The target is ribosome-binding factor A from Cupriavidus pinatubonensis.

Target sequence: MAKKGNISSRNLRISDQIQKELAEMIQREIRDPRLGLVTLQSVALTPDYAHAKVYFTVLGAEPEVAAAILKEKAGYLHSLLFKRLHIHTVPTLHFHHDTSVEHAIEMSKLINEANATRSKDD

Starting minibinder: DPLVEEYLERGREAGEMLAEHYQELYGISRRKAERVRRSWERSYRRKLRRLKRRKGDSLTEREANRFLRKAERELSRRLWEANNQ

Here is the predicted structure of the unmutated complex.
């Protein structure tokens, strides 16, 4: 598939469904007190539906610890998704800690620097 | 100070969410969870204000957020420990 940045409405719908199902499954199926309170921020599903990047935040746990627990359980969660979803291909799950506050600050900083470089704006 | 005020509120909200989480999933009594949460929140508020006094206008949102995240991990640990008593 050409890399033209096209994300189909079906892809977005499935990504949203995966996010909702995973959020419930993580809460109900993972009983590790070191996990903390996980909140899923977004799911980015590849165009071929083979991989899902699952971005999360966590309260009350180190992000590295939460990520390790989620990675350890990823295969189990994948098998549960297969049973809950009626889609042809169930993606492999890749969990990433979302640093969006730092990322948003960093992006704003880069944008401001770019604007300042070009901002002999009136 | 709007940054401190924001992070005092974020801390209170996070504390309530974590205390409820541990009650719902791990069976800590409401009374124990509230005792731990209140003690933690008093300490968190003092420490955040101390951090602001030390750094003054140089305190950034990133630093306040990191401070909150560390405090959240401490609360989670204390809630779990209270459950095992």
């Amino acid at each position: 598939m050409a890399k033209k940045g096209n994300i189909s409405s079906r892809n977005l719908r499935i990504s949203d469904q995966i996010q909702k199902e995973l959020a419930e499954m993580i809460q109900r199926e993972i009983r590790d007190p070191r996990l903390g309170l996980v909140t899923l921020q977004s799911v980015a599903l590849t165009p071929d539906y083979a991989h899902a990047k699952v971005y999360f935040t966590v309260l009350g746990a180190e992000p590295e610890v939460a990520a390790a627990i989620l990675k350890e359980k990823a295969g189990y969660l994948h098998s549960l998704l297969f049973k809950r979803l009626h889609i042809h291909t169930v993606p492999t799950l890749h969990f990433h800690h979302d640093t969006s506050v730092e990322h948003a600050i960093e992006m704003s900083k880069l944008i401001n620097e770019a604007n300042a470089t070009r901002s002999k704006d009136d | 100070d709007p940054l401190v005020e924001e992070y005092l509120e974020r801390g209170r909200e996070a504390g309530e969410m974590l205390a409820e989480h541990y009650q719902e999933l791990y069976g800590i009594s409401r009374r124990k969870a509230e005792r731990v949460r209140r003690s933690w929140e008093r300490s968190y508020r003092r420490k955040l204000r101390r951090l602001k006094r030390r750094k003054g206008d140089s305190l950034t949102e990133r630093e306040a957020n990191r401070f909150l995240r560390k405090a959240e991990r401490e609360l989670s640990r204390r809630l779990w420990e209270a459950n095992n008593q």

All structures and binding effects described here are computed, not measured at the bench.

The first variant takes binder Arg73 to Val, and probably binds more tightly than the starting design. From helix 3, the arginine lies against target Gly60, Ala61 and Glu62; valine keeps the last two. A compact nonpolar side chain may fit this loop at less cost than a long, flexible one. This becomes the running best.

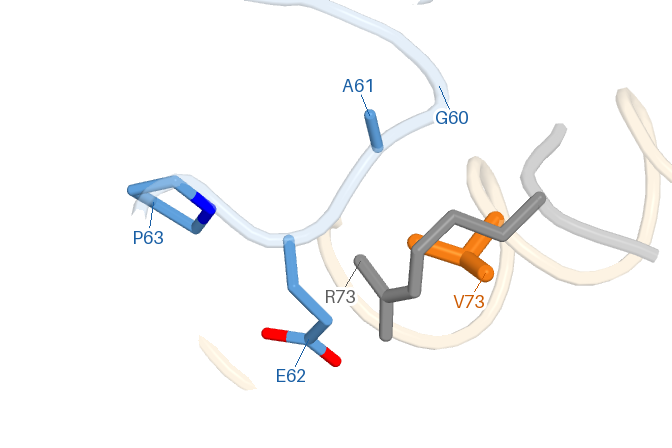
Arg73 to Val beside target Gly60 through Pro63, with the old side chain gray, the new one orange and target residues blue. Dashes in these pictures mark polar contacts in a single prediction; only those that persist from model to model count as bonds in the text.

With Leu18 to Ala on the binder, predicted binding falls far below the running best. Leu18 reaches from helix 1 to target Leu59 and Gly60. The alanine variant cannot be placed reliably, plausibly because a methyl group leaves that hydrophobic contact unfilled.

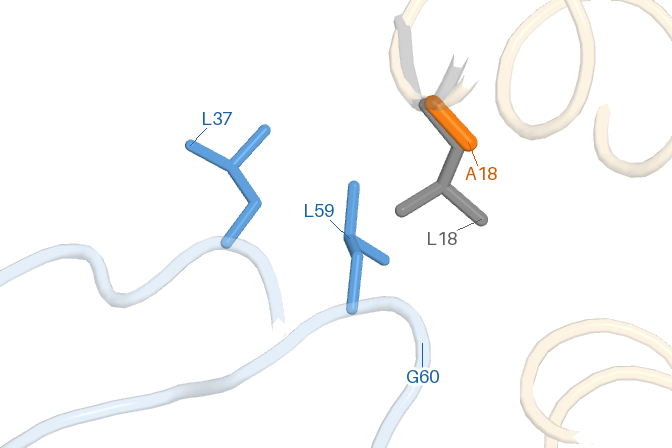
Leu18 to Ala, overlaid on the earlier pose, near target Leu37, Leu59 and Gly60.

Computed affinity after binder Val73 to Ile is essentially unchanged. Isoleucine adds target Gly60 to the contacts with Ala61 and Glu62, but the extra reach brings no clear benefit, so valine stays.

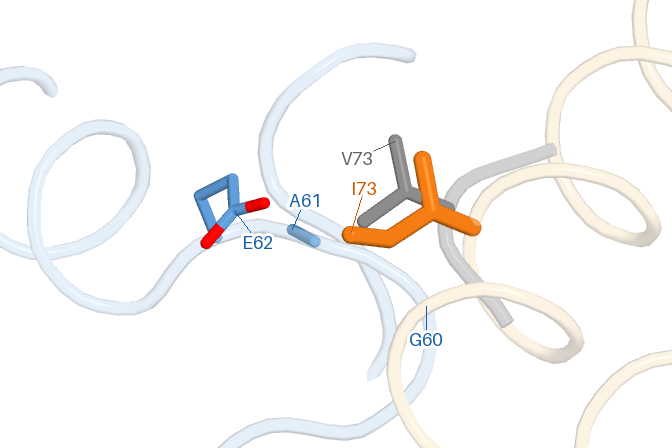
Val73 to Ile beside target Gly60, Ala61 and Glu62.

Swapped into the running best, Ser76 to Tyr severely impairs modelled binding. This helix 3 serine sits against target Gly60 and hydrogen-bonds to its backbone. With tyrosine no dependable complex emerges; so close an approach probably leaves no room for a ring.

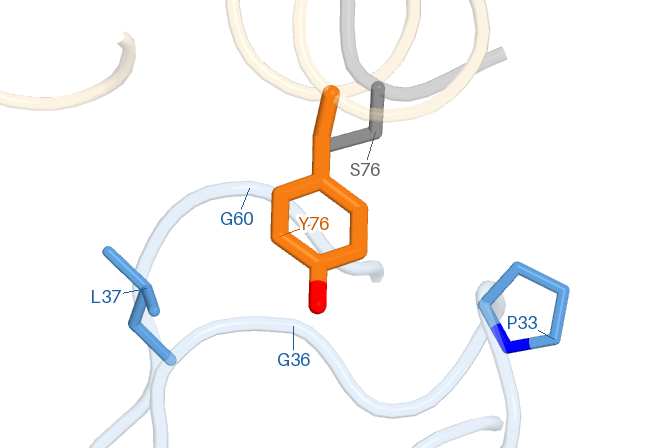
Ser76 to Tyr among target Pro33, Gly36, Leu37 and Gly60.

Pairing binder Leu18 to Tyr with His21 to Asp probably gives a much looser complex than the running best. Leu18 normally meets target Leu59 and Gly60, and His21 meets target Leu37. The variant's placement is uncertain, and either the added bulk or the new charge beside a leucine could be responsible.

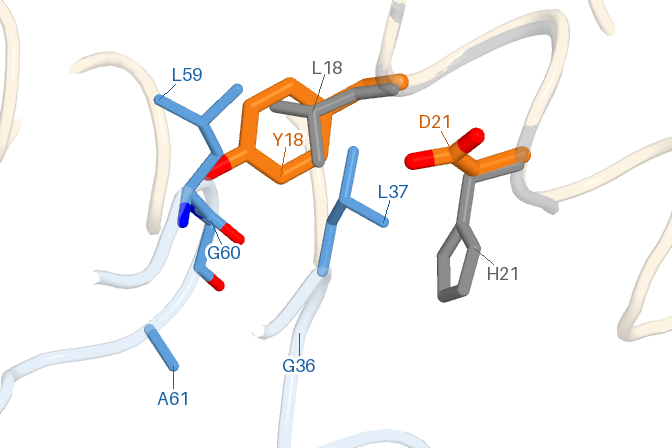
Leu18 to Tyr and His21 to Asp, overlaid on the earlier pose, near target Gly36, Leu37, Leu59 and Gly60.

Leu18 to Val on the binder brings predicted binding down, and leaves the docking unresolved. Valine is still hydrophobic, but it is shorter and branches near the backbone, so it may not reach target Leu59 and Gly60 as leucine does.

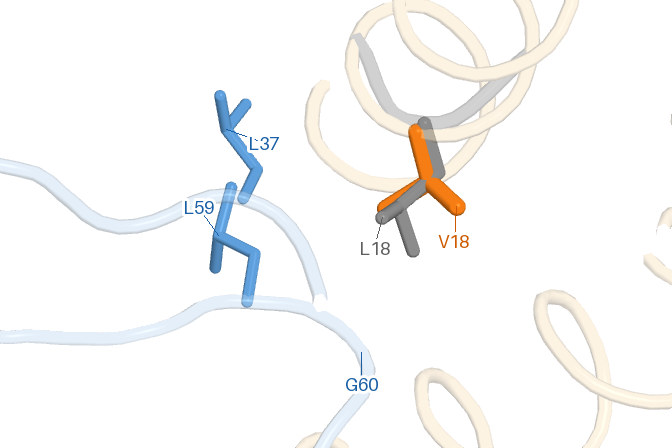
Leu18 to Val, overlaid on the earlier pose, near target Leu37, Leu59 and Gly60.

Expected affinity after binder Leu18 to Met is reduced, again without a trustworthy bound arrangement. Methionine has the length to reach target Leu59 and Gly60, which suggests that leucine's branched shape matters too.

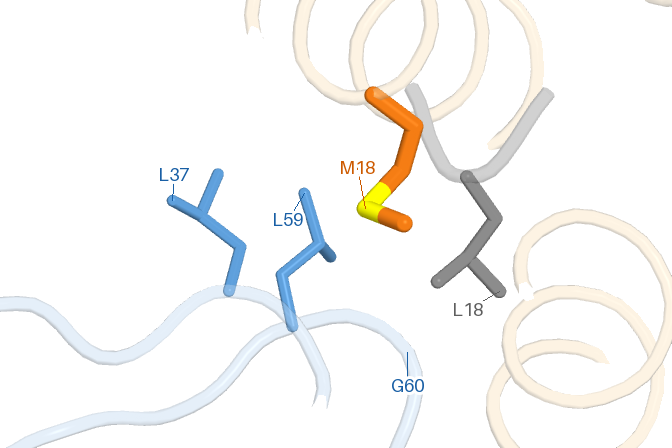
Leu18 to Met beside target Leu37, Leu59 and Gly60.

Introduced together into the running best, Tyr26 to Phe and Ser76 to Asp sharply weaken predicted binding. Both remove hydroxyls from residues that hydrogen-bond to the target backbone, Tyr26 at Asp32 and Ser76 at Gly60. No reliable complex remains to inspect, and this pair alone cannot tell us which replacement does the damage.

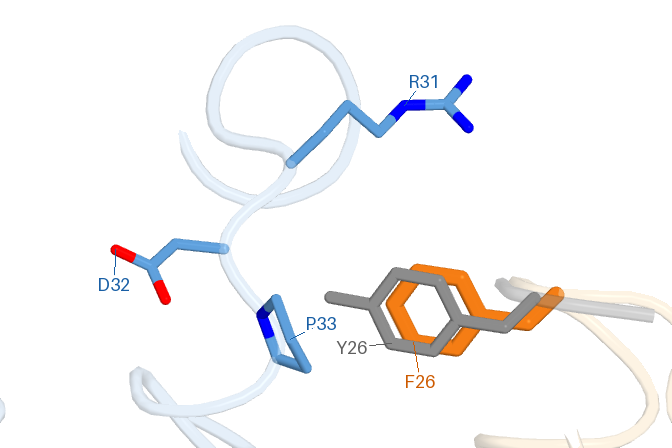
Tyr26 to Phe, overlaid on the earlier pose, near target Arg31, Asp32 and Pro33.

A binder carrying Glu6 to His and Val73 to Thr is probably looser than the running best. Position 6 has no persistent target contact either way. Threonine only grazes target Gly60 through Glu62, and binder Tyr26 loses its packing against target Pro33. Trading a valine methyl for a hydroxyl may spoil the fit, though that replacement is not isolated.

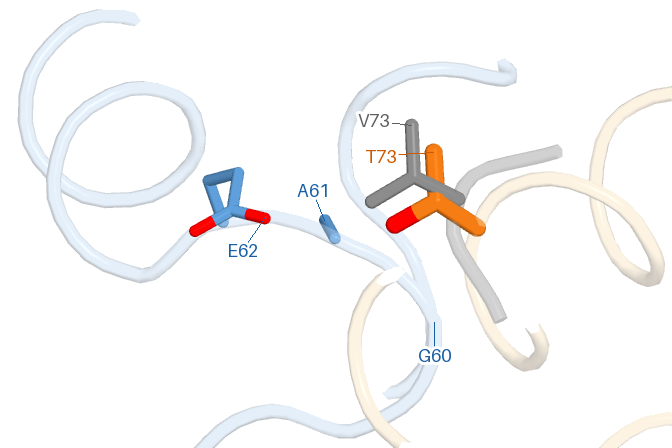
Val73 to Thr beside target Gly60, Ala61 and Glu62.

With Tyr26 to Phe alone on the binder, predicted binding goes up. This helix 1 ring gives up its hydrogen bond to the target Asp32 backbone, keeps Pro33 and now rests against Arg31 too. Packing seems to be worth more here than the hydroxyl, and Ser76 to Asp becomes the likely culprit in the earlier pair. Phe26 is carried forward.

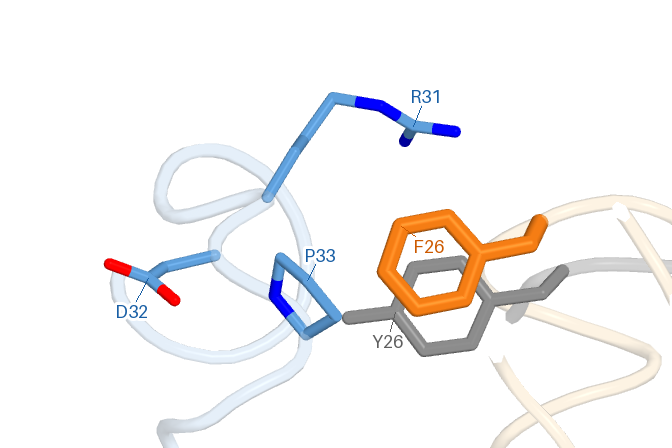
Tyr26 to Phe beside target Arg31, Asp32 and Pro33.

Modelled affinity after binder Asn65 to Tyr is improved. The asparagine, on helix 3, hardly reaches target Glu102, whereas tyrosine hydrogen-bonds to it and lies against both Glu102 and Ile105. The larger side chain appears to extend the interface onto this target helix, and Tyr65 joins the running best.

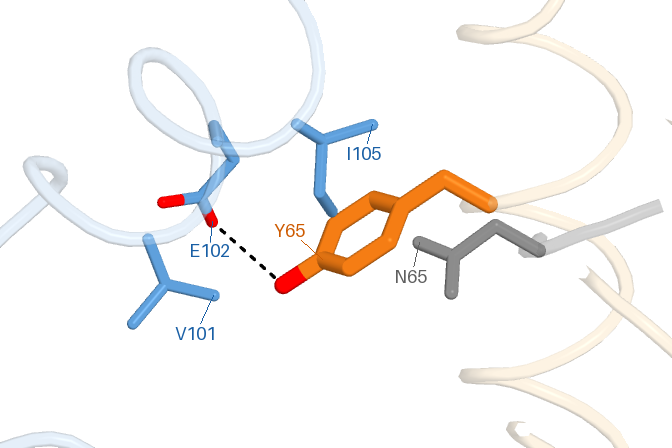
Asn65 to Tyr beside target Val101, Glu102 and Ile105.

Placed in the running best, Leu18 to Tyr and Glu24 to His greatly impair computed binding, with no convincing docked structure. The pair removes both the leucine that meets target Leu59 and Gly60 and the glutamate that hydrogen-bonds to target Gln27. Earlier results cast suspicion on position 18, but either could contribute.

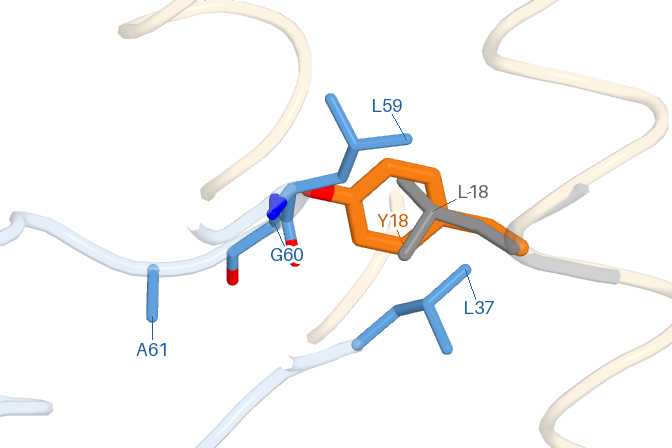
Leu18 to Tyr, overlaid on the earlier pose, near target Leu37, Leu59, Gly60 and Ala61.

The variant with binder Trp80 to Val is probably indistinguishable from the running best. Both side chains touch target Pro33 from late in helix 3, so this contact does not seem to need a large ring. Trp80 is retained.

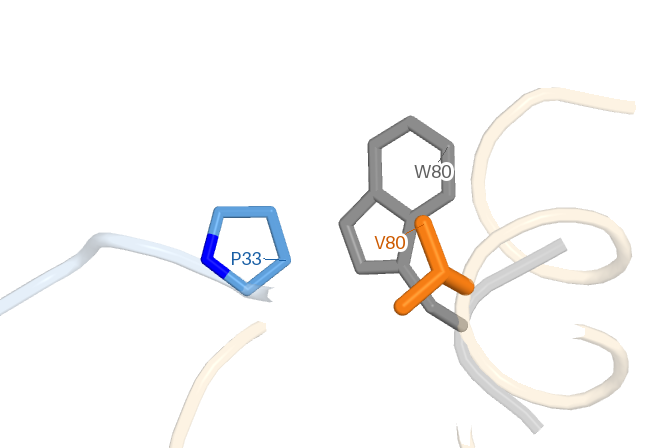
Trp80 to Val beside target Pro33.

Leu18 to Ala, now on the binder carrying Phe26 and Tyr65, sends predicted binding far down. The complex is again poorly defined, so the gains elsewhere apparently cannot replace leucine's contact with target Leu59 and Gly60.

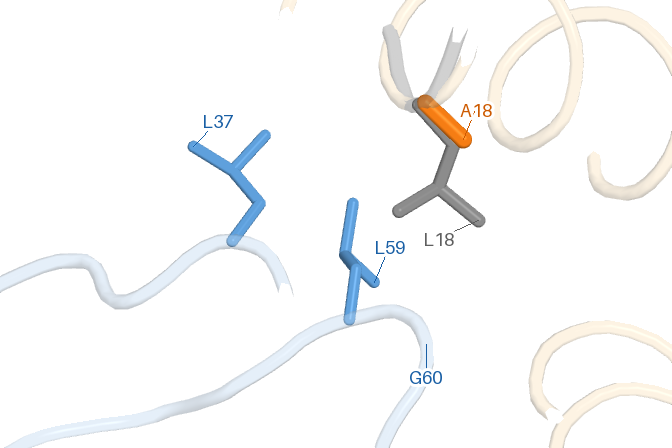
Leu18 to Ala, superimposed on the earlier pose, with target Leu37, Leu59 and Gly60.

Expected affinity after binder Arg69 to Asp is greatly reduced. The arginine hydrogen-bonds from helix 3 to the backbone of target Val58. Aspartate is shorter, cannot donate that bond and may be repelled by nearby target glutamates, although the variant gives no reliable structure to check this against.

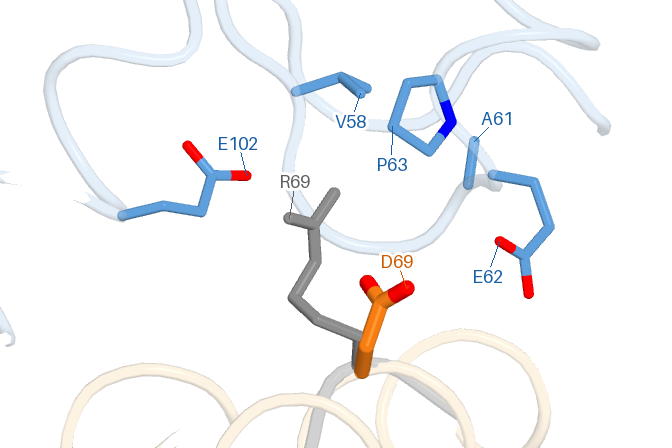
Arg69 to Asp, overlaid on the earlier pose, near target Val58, Glu62 and Glu102.

Swapped into the running best, Arg10 to Lys and Arg62 to Leu boost predicted binding. Neither arginine holds a lasting target contact, nor does Lys10, but Leu62 on helix 3 settles against target Glu102. Binder Tyr22 also gains packing against target Pro33, while binder Tyr65 loses its hydrogen bond to Glu102. The leucine is a plausible contributor, but the effects cannot be separated. Both replacements are kept.

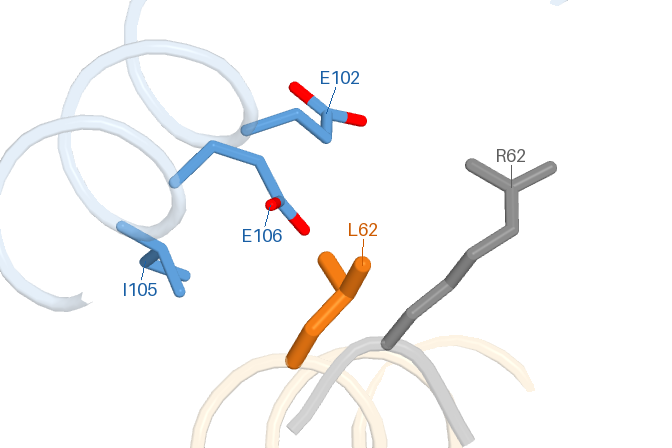
Arg62 to Leu beside target Glu102, Ile105 and Glu106.

Taking binder Leu18 to Gly probably leaves it far looser than the running best, and its position on the target is uncertain. Glycine offers no side chain to target Leu59 and Gly60, and may also destabilize helix 1.

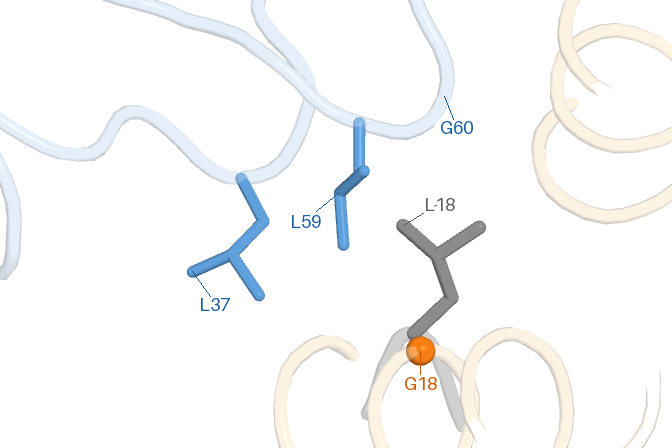
Leu18 to Gly, overlaid on the earlier pose, near target Leu37, Leu59 and Gly60.

With Glu72 to Trp on the binder, computed binding drops steeply. Either residue contacts target Leu59 from helix 3. Binder Arg69 gains contact with target Pro63 and a salt bridge to Glu102, while binder Tyr22 loses its packing against target Pro33. These contacts do not explain so large a loss.

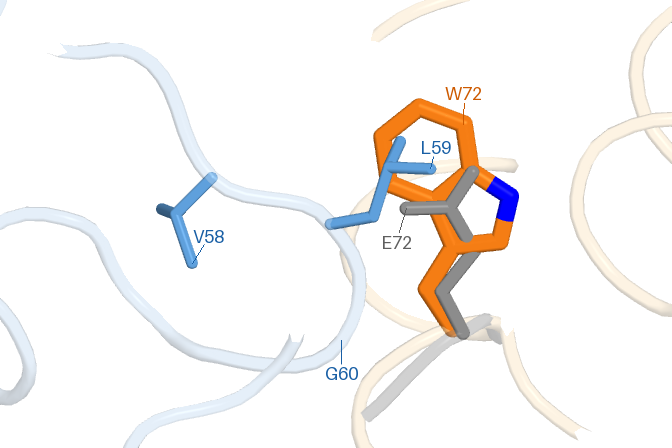
Glu72 to Trp beside target Val58, Leu59 and Gly60.

Predicted affinity after returning binder Val73 to Arg is reduced. Arginine regains target Gly60 and forms a salt bridge with Glu62; elsewhere, binder Leu62 picks up target Glu106 and binder Tyr22 stops packing against target Pro33. The salt bridge may not repay the cost of ordering and desolvating arginine, so valine stays.

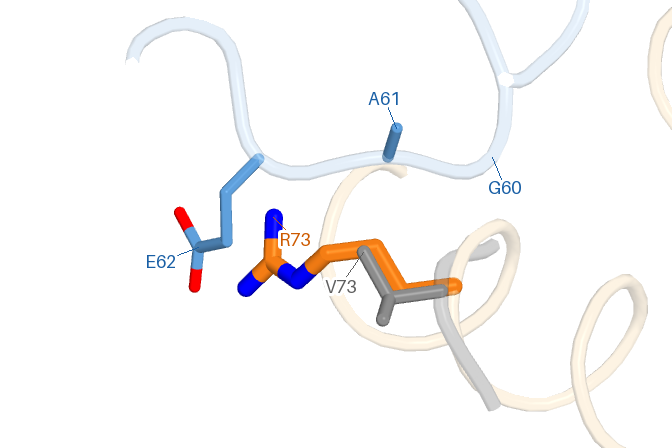
Val73 to Arg beside target Gly60, Ala61 and Glu62.

The best design overall combines Arg10 to Lys, Tyr26 to Phe, Arg62 to Leu, Asn65 to Tyr and Arg73 to Val. It is predicted to bind far better than the start, with a confidently modelled interface.

Final sequence: DPLVEEYLEKGREAGEMLAEHYQELFGISRRKAERVRRSWERSYRRKLRRLKRRKGDSLTELEAYRFLRKAEVELSRRLWEANNQ

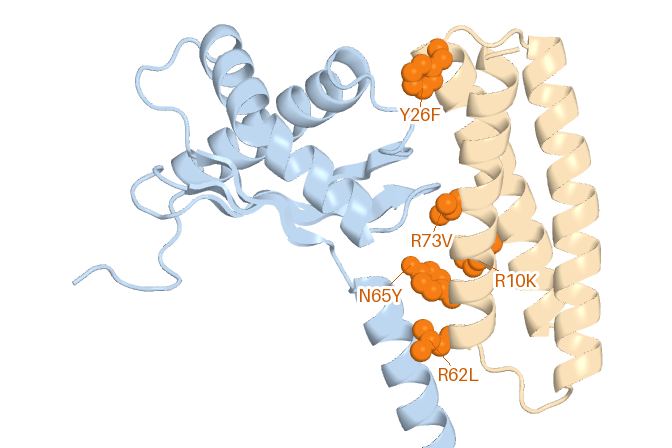
The final complex, with the target pale blue, the binder pale orange and side chains that differ from the start as orange spheres.

The predictions favor a binder that fits closely around target Leu37, Leu59 and Gly60. On helix 1, that means leucine at 18, where smaller residues and methionine all fare worse, flanked in the model by Met17 and His21. Phenylalanine is preferred to tyrosine at 26, against target Arg31 and Pro33.

On helix 3, they favor a small hydrogen-bonding serine at 76, a compact nonpolar valine or isoleucine at 73, and arginine over aspartate at 69. Tyrosine at 65, perhaps helped by leucine at 62, extends the interface to the target helix bearing Glu102 and Ile105, while position 80 accepts either tryptophan or valine. They argue against bulky aromatics at 72 and 76, arginine at 73 and probably aspartate at 76. Against this target, a well-fitted side chain tends to count for more in the models than an extra polar contact.